# Mutating a nanobody against a Rhodobacterales phosphotransferase

The target was a phosphotransferase from Rhodobacterales, possibly a single domain of it.

Target sequence: MTSPPDLSGFGTATILHLLTGGFRNEVWKVEIDGKLYVAKSTRRSEAQVNWMTGLMSLAARAGFRTPQLHRSANGTYISGGFTLESYLSGHLCAEGNMPDISRALTAFHQASRALPQRPGFASCADLLTKDVGGDVDMRALPDDLRQKIRRAFAAIADQPVVPVHGDLGEINVLIADGLPPALIDWDESRVDCAFFDLQRLPGVTLSAAEEKASLAFEIATCWQSEAEYSQNLARKLT

Starting nanobody, numbered sequentially along the chain: QVQLVESGGGLVQAEGSLRLSCLVSGDVSNIKAMGWYRQAPGKQREFVARIHYYLDPKYADSVRGRFTISKDNSKKTLYLQMGSLQPEDTAVYYCRLWGRATYWGQGTQVTVSS

In silico complex, binder last:
């Protein structure tokens, strides 16, 4: 049984229910002063959440709906191990019918391009020499696999980098009549190659080098937390 | 490998109840939604219910109020509690997990007799 979250730092919350469709974080739907929110457990730092909030604001200016993170009474984004964000209305598109977000996404990448790397995160290019970034720990990989992964990153290391959502696909895009598309779950956002935001869009074909780098990054980021999954992916990395 | 094994189907009389189970094995951290679909003979597969890491549970209109989707994390099992079953609910029921990848089970037959 999951214990109720301690949201007292955000106000007097009525816990509506646990959102159980995923496995990574505890996610709760809550009500404070008659408004709906989503409370998410997090192991990110205040600096990492603050950076993410800034990026989400730039995406909102580019024409997306994004969650609004709310500060606790002490001014922090994290209280009791949780963040609190606005609940965005909408529904998932029908399978295979993701709306065309390419124009807004291009505008977002261009508007945010000067933003520095997310604290504690690393691009594929950074990981050629750095060992740690975000959920990646290159030191935890077997030597042979680490070398393959770095070779995959090297092949795209000269590409320009931009801040990316980092987990963009149908499951994280909400639509509602008369409203712009919403992008949710920005936890993997960082500065990296733009193809990370394009790879699951309809009609997009990545180069062989980009596909290999994407696979390599997923292996690295999942290695410690999703051992069987990432080991299965590693068998595909040539 | 992620594997999905459905069970709990069978023959039941109208107005009866069944609980379907979907046992999940393998690493599923990349999964953000889980649900049930069904396919009656001669028809296309249709949505029944799903849970999502961010959105409220959703039900097809034809099952709202009669079916309940739930998950037990400790058992890595997705459930569909089906009440007030009608002959129109007769179908093969499929479990689906999706996120970056999509996984389907092989299905379990539910037959509702009048």
């Amino acid at each position: 049984m999951t214990s109720p979250p301690d949201l007292s730092g955000f106000g007097t919350a009525t816990i509506l229910h646990l959102l159980t469709g995923g496995f990574r974080n505890e996610v709760w739907k809550v009500e404070i002063d008659g408004k709906l929110y989503v409370a998410k457990s997090t192991r990110r730092s205040e600096a990492q959440v603050n950076w993410m909030t800034g990026l989400m604001s730039l995406a909102a200016r580019a024409g997306f709906r994004t969650p609004q993170l709310h500060r606790s009474a002490n001014g922090t984004y994290i209280s009791g191990g949780f963040t609190l964000e606005s609940y965005l209305s909408g529904h998932l598109c029908a399978e295979g019918n993701m709306p065309d977000i390419s124009r807004a996404l291009t505008a977002f990448h261009q508007a945010s391009r000067a933003l520095p790397q997310r604290p504690g995160f690393a691009s594929c290019a950074d990981l050629l020499t750095k060992d740690v970034g975000g959920d990646v720990d290159m030191r935890a990989l077997p030597d042979d696999l680490r070398q393959k992964i770095r070779r995959a990153f090297a092949a795209i290391a000269d590409q320009p980098v931009v801040p990316v959502h980092g987990d963009l696909g149908e499951i994280n895009v909400l639509i509602a009549d008369g409203l712009p598309p919403a992008l949710i779950d920005w936890d993997e956002s960082r500065v990296d190659c733009a193809f990370f935001d394009l790879q699951r869009l309809p009609g997009v074909t990545l180069s062989a080098a980009e596909e290999k780098a994407s696979l390599a990054f997923e292996i690295a980021t999942c290695w410690q937390s999703e051992a069987e999954y990432s080991q299965n992916l590693a068998r595909k990395l040539t | 490998q992620v594997q999905l094994v459905e069970s709990g189907g069978g023959l039941v009389q109208a107005e009866g109840s069944l609980r379907l189970s979907c046992l999940v094995s393998g690493d599923v951290s990349n999964i953000k939604a889980m649900g049930w679909y069904r396919q009656a003979p001669g028809k296309q597969r249709e949505f029944v219910a799903r849970i999502h890491y961010y959105l409220d549970p959703k039900y097809a209109d034809s099952v709202r109020g009669r079916f309940t989707i739930s998950k037990d994390n400790s058992k890595k099992t997705l459930y569909l509690q089906m009440g007030s079953l009608q002959p129109e609910d007769t179908a093969v029921y499929y479990c689906r997990l999706w996120g970056r990848a999509t996984y389907w089970g092989q299905g379990t037959q539910v037959t509702v007799s009048s």

All structures and binding outcomes here were computed, not measured.

1. The predicted effect of Met34Leu and Tyr54Trp on binding was detrimental. The binder's Met34 had rested against target Phe23, whereas leucine found no steady partner. Tryptophan still touched target Val38 and Ile184 but lacked the tyrosine's hydrogen bonds to the backbone of Ser86 and Leu88. Either loss could have mattered, and the starting nanobody remained the working design.

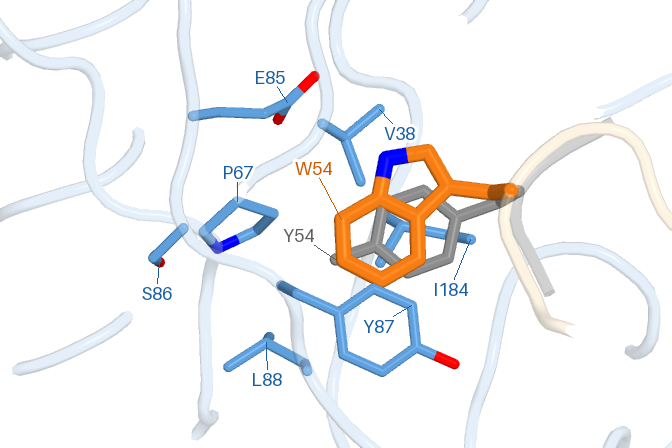
Tyr54Trp near target Val38, Ser86, Leu88 and Ile184, with the old side chain gray, the new one orange and target residues blue. In every panel, a dashed line is a polar contact in that particular model; the text follows the consensus of the predictions, so the two can differ.

2. Asp27Met, Tyr53Asn and Arg96Tyr seemed to leave predicted affinity lower. The binder's Tyr53 had hydrogen-bonded to target Asn172 and lain against Ile184 and Asp185, while the smaller asparagine only grazed the surface. Tyr96 gave up a salt bridge to target Glu95, and Met27 a hydrogen bond to the backbone of Ala227. None was kept.

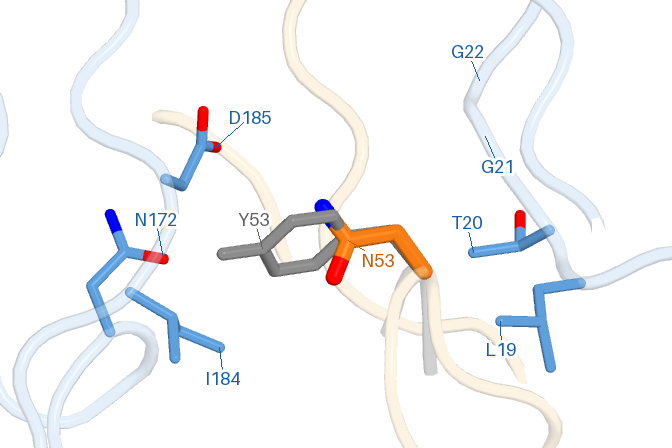
Tyr53Asn with target Thr20, Asn172, Ile184 and Asp185.

3. For His52Thr and Asp56Met, the prediction was greatly weakened binding. The binder's His52 had contacted target Leu92 and Ile171, and its Asp56 had paired with target Lys29 and His17. Shrinking one and removing the other's charge may have undone both footholds, but the variant could not be placed reliably, so its contacts were unknown.

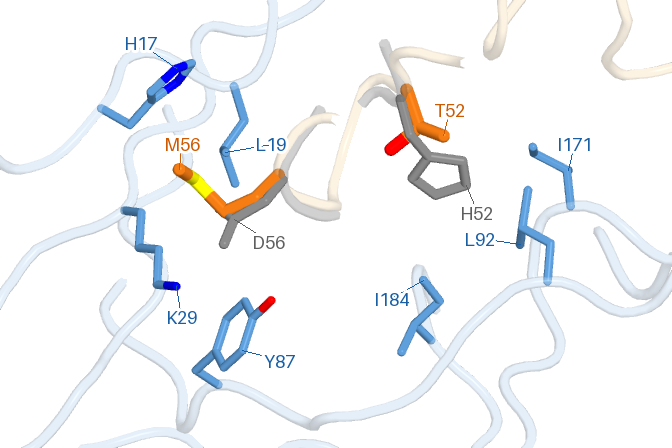
His52Thr and Asp56Met with target His17, Lys29, Leu92 and Ile171.

4. Following Ser29Asp and Asn30Asp, the binder was expected to hold the target about as tightly as before. Asp29 gained a salt bridge to target Arg24, but Asp30 put a negative charge near target Asp167 and Glu188. Attraction and repulsion may have cancelled, and the working design stayed as it was.

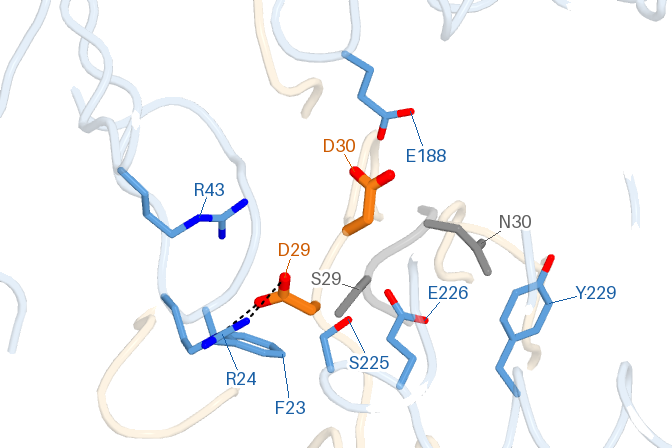
Ser29Asp and Asn30Asp beside target Arg24, Glu188 and Glu226.

5. With Gly26Lys, Ile51Gln and Leu55Ile in place, modelled binding was stronger. Lys26 formed a salt bridge with target Glu228, which glycine had hardly reached. Gln51 traded packing against target Thr20 and Gly21 for a hydrogen bond to the backbone of Leu19. Ile55 kept target Leu174 but let go of Leu92. The new polar contacts plausibly outweighed the lost packing, and all three mutations entered the working design.

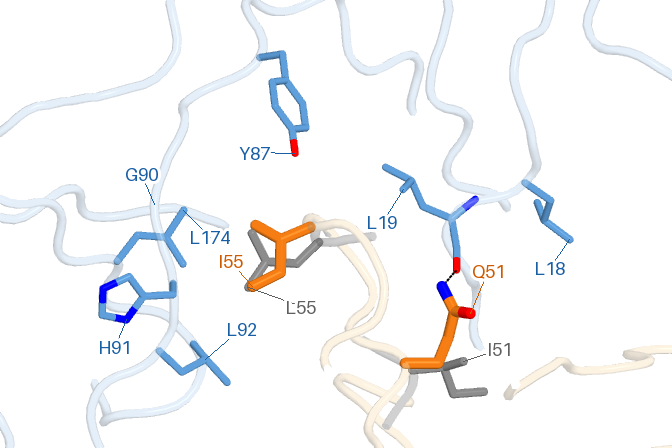
Leu55Ile and Ile51Gln with target Leu19, Leu92 and Leu174.

6. When Tyr54Arg and Arg100Lys were applied, predicted binding went down sharply. Arg54 gained a salt bridge to target Glu85 but lost contact with Leu88 and Leu174. The binder's Arg100 had bridged both Glu188 and Glu218 on the target, while lysine held only Glu188. Placing a charge among hydrophobic residues and giving up arginine's broad charged tip could each have been costly.

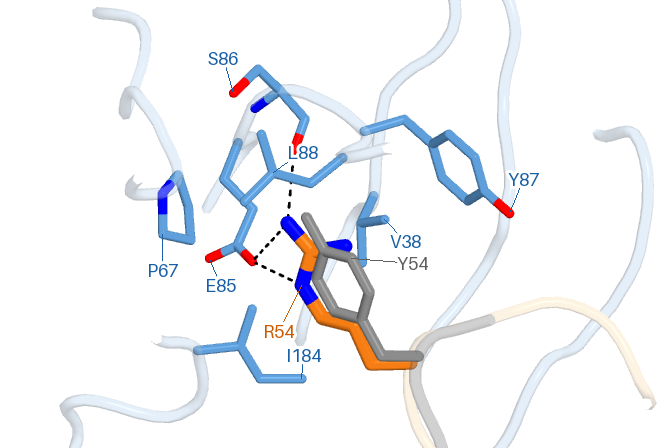
Tyr54Arg among target Val38, Glu85, Ser86 and Ile184.

7. The computed effect of His52Phe, Tyr53Leu and Ile55Val on binding was severely detrimental. No trustworthy arrangement of the complex emerged, leaving only the old contacts as clues. The binder's His52 had hydrogen-bonded to the backbone of target Ile171, and its Tyr53 to target Asn172. Neither hydrophobic replacement side chain could supply such a bond.

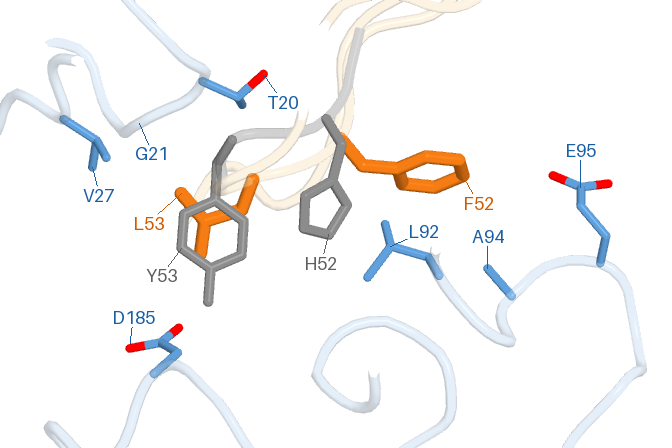
Tyr53Leu and His52Phe with target Thr20, Val27, Leu92 and Asp185.

8. Val28Ile, Tyr53Met and Arg100His appeared to leave modelled affinity much lower. Met53 stayed against target Thr20 and Val27 but lost Asn172, Ile184 and Asp185. His100, shorter than arginine and mostly uncharged, replaced the salt bridges with a hydrogen bond to target Glu218. Ile28 lost a backbone hydrogen bond to target Phe23, so no single mutation could be blamed.

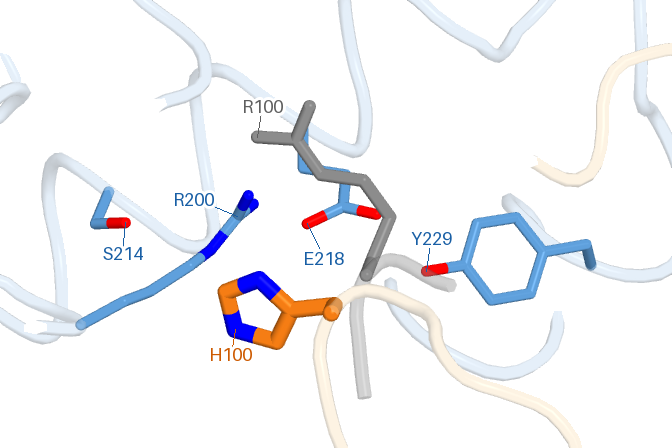
Arg100His near target Arg200, Glu218 and Tyr229, with the old binder laid onto the new pose.

9. For Lys26Gly and Gln51Ile, the prediction was weakened binding relative to the working design. Restoring these starting residues removed the salt bridge to target Glu228 and the hydrogen bond to Leu19, although nearby contacts with target Glu226 returned. Because the binder's Ile55 stayed, this suggested that Lys26, Gln51 or both had contributed to the earlier gain. Both were retained.

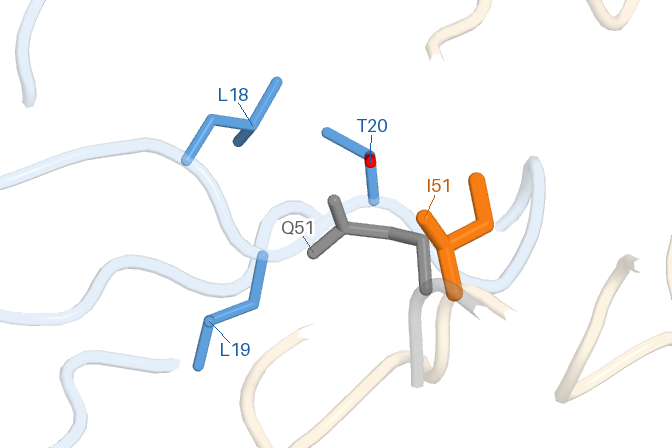
Gln51Ile beside target Leu18, Leu19 and Thr20.

10. Following Asn30His, Lys32Thr and Arg100His, the nanobody was predicted to bind far less tightly. Thr32 still touched target Ile171 but lost the lysine's salt bridges to Asp167 and Asp185. His100 again gave up those to target Glu188 and Glu218, and His30 made only glancing contacts. This acidic surface apparently needed positive partners.

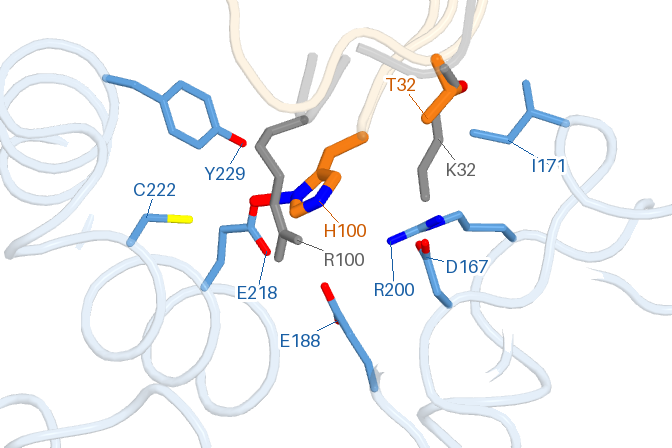
Arg100His and Lys32Thr with target Asp167, Ile171, Glu188 and Glu218.

11. With Ser29Arg, Arg100Trp and Tyr103Ile in place, computed binding was weaker. Trp100 lay against target Leu215 and Glu218 without any charge pairing, while Arg29 formed salt bridges to target Asp135 and Glu188. Ile103 lost only a faint contact with target Tyr229. The new arginine may have partly covered for the old one, since the drop was milder than in the earlier variants that replaced Arg100.

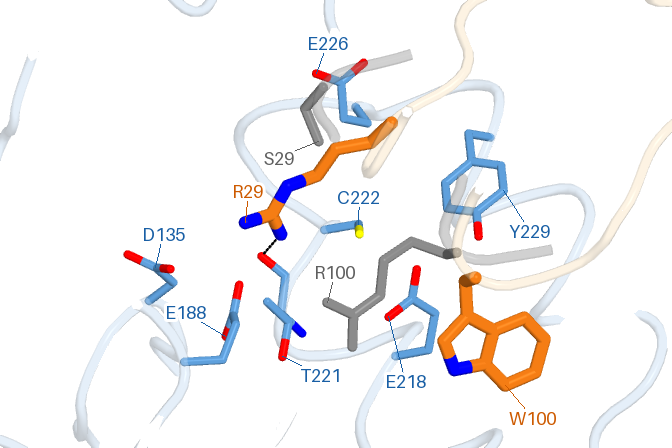
Ser29Arg and Arg100Trp near target Asp135, Glu188 and Glu218, with the old binder laid onto the new pose.

12. When Lys32Gln and His52Arg were applied, expected binding fell steeply. Gln32 hydrogen-bonded to target Asp167 but lost the lysine's salt bridges. Arg52 picked up target Asp185 and Asn172 while leaving Leu92, and the binder's Tyr53 came away from target Ile184. With gains alongside losses, the contacts did not fully explain the size of the fall.

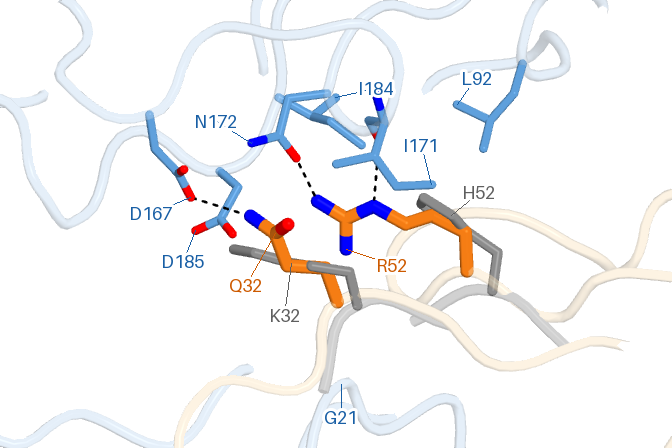
His52Arg and Lys32Gln among target Leu92, Asp167, Asn172 and Asp185.

13. The predicted effect of Asp56Glu and Arg100Asp on binding was strongly detrimental. The variant had no dependable position on the target, so any explanation was tentative. Asp100 put a negative charge where arginine had paired with target Glu188 and Glu218, making repulsion likely. The longer Glu56 might also have disturbed the salt bridge to target Lys29.

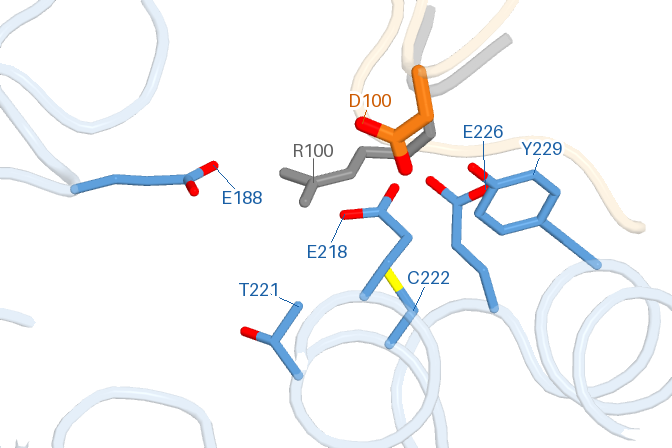
Arg100Asp near target Glu188, Glu218 and Tyr229, with the variant laid onto the earlier design's pose.

14. Asp27Gly and Lys58Glu seemed to leave predicted affinity higher. The binder's Lys58 had made no lasting contact, whereas glutamate hydrogen-bonded to target His91 and the backbone of Leu92. Binder position 27 only brushed the target before and after. Glu58 made the clearer new contacts but was never tried alone, and both mutations joined the working design.

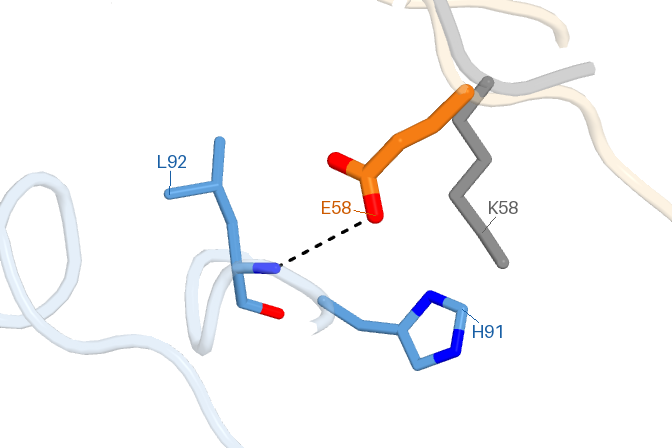
Lys58Glu beside target His91 and Leu92.

15. For Asn30Tyr, Tyr54Leu and Ile55Arg, the prediction was improved binding. Where asparagine had scarcely touched the target, Tyr30 leaned on its Arg24 and hydrogen-bonded to its Asp167 and Glu188, a neutral hydroxyl suiting that acidic patch. Leu54 left the tyrosine's contacts for target Val27, Lys40 and Asp185. Arg55 kept target Leu174, added Tyr87 and hydrogen-bonded to the backbone of Leu88 and Gly90, perhaps taking over the departed tyrosine's hold on that stretch. All three were carried forward.

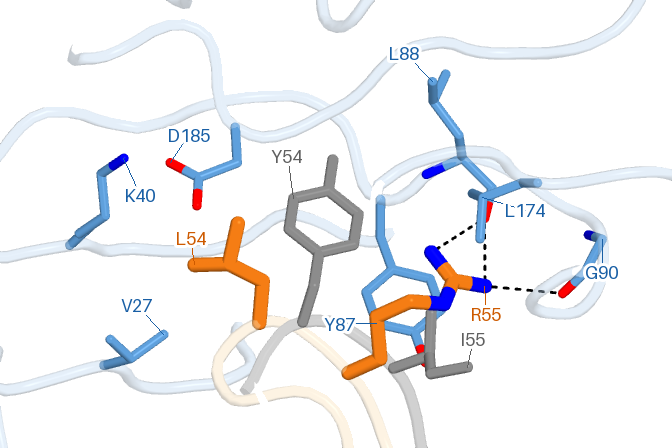
Tyr54Leu and Ile55Arg with target Val27, Lys40, Tyr87, Leu88 and Leu174.

The best design came from variant 15 and was predicted to bind far better than the starting nanobody, with a confidently modelled interface. It carried Gly26Lys, Asp27Gly, Asn30Tyr, Ile51Gln, Tyr54Leu, Leu55Arg (by way of isoleucine) and Lys58Glu.

Final sequence: QVQLVESGGGLVQAEGSLRLSCLVSKGVSYIKAMGWYRQAPGKQREFVARQHYLRDPEYADSVRGRFTISKDNSKKTLYLQMGSLQPEDTAVYYCRLWGRATYWGQGTQVTVSS

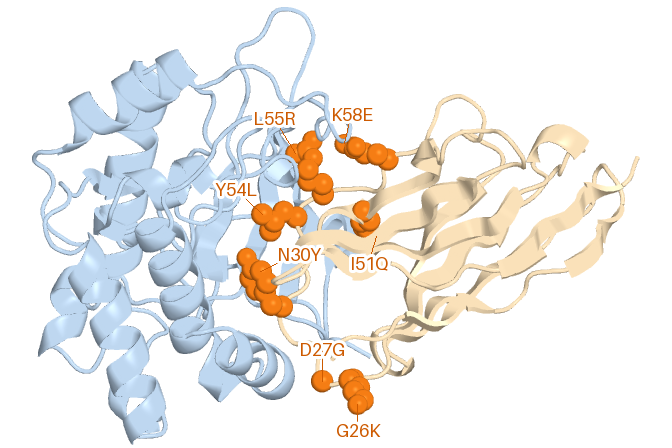
The whole final complex, with the target pale blue, the binder pale orange and side chains that differ from the start as orange spheres.

The predictions favored a binder that met this target's acidic surface with long, positive side chains: Lys32 facing target Asp167, Arg96 facing Glu95, and Arg100 spanning Glu188 and Glu218. They also favored rings able to both pack and hydrogen-bond, with binder His52 beside target Leu92, Ile171 and Asn172, and binder Tyr53 beside target Thr20, Val27 and Asp185.

Gains came with added polar contacts around that core: tyrosine at binder position 30, glutamate at 58, and arginine at 55 alongside leucine at 54. Lys26 and Gln51 were favored as a pair, though neither kept a clear contact in the final model.

The predictions argued against removing the positive charge at binder position 32, replacing Arg100 even with lysine, exchanging His52 or Tyr53, or putting tryptophan or arginine at 54. They also favored keeping the binder's Asp56 opposite target Lys29. Every variant combined mutations, so these preferences for individual positions remained inferences.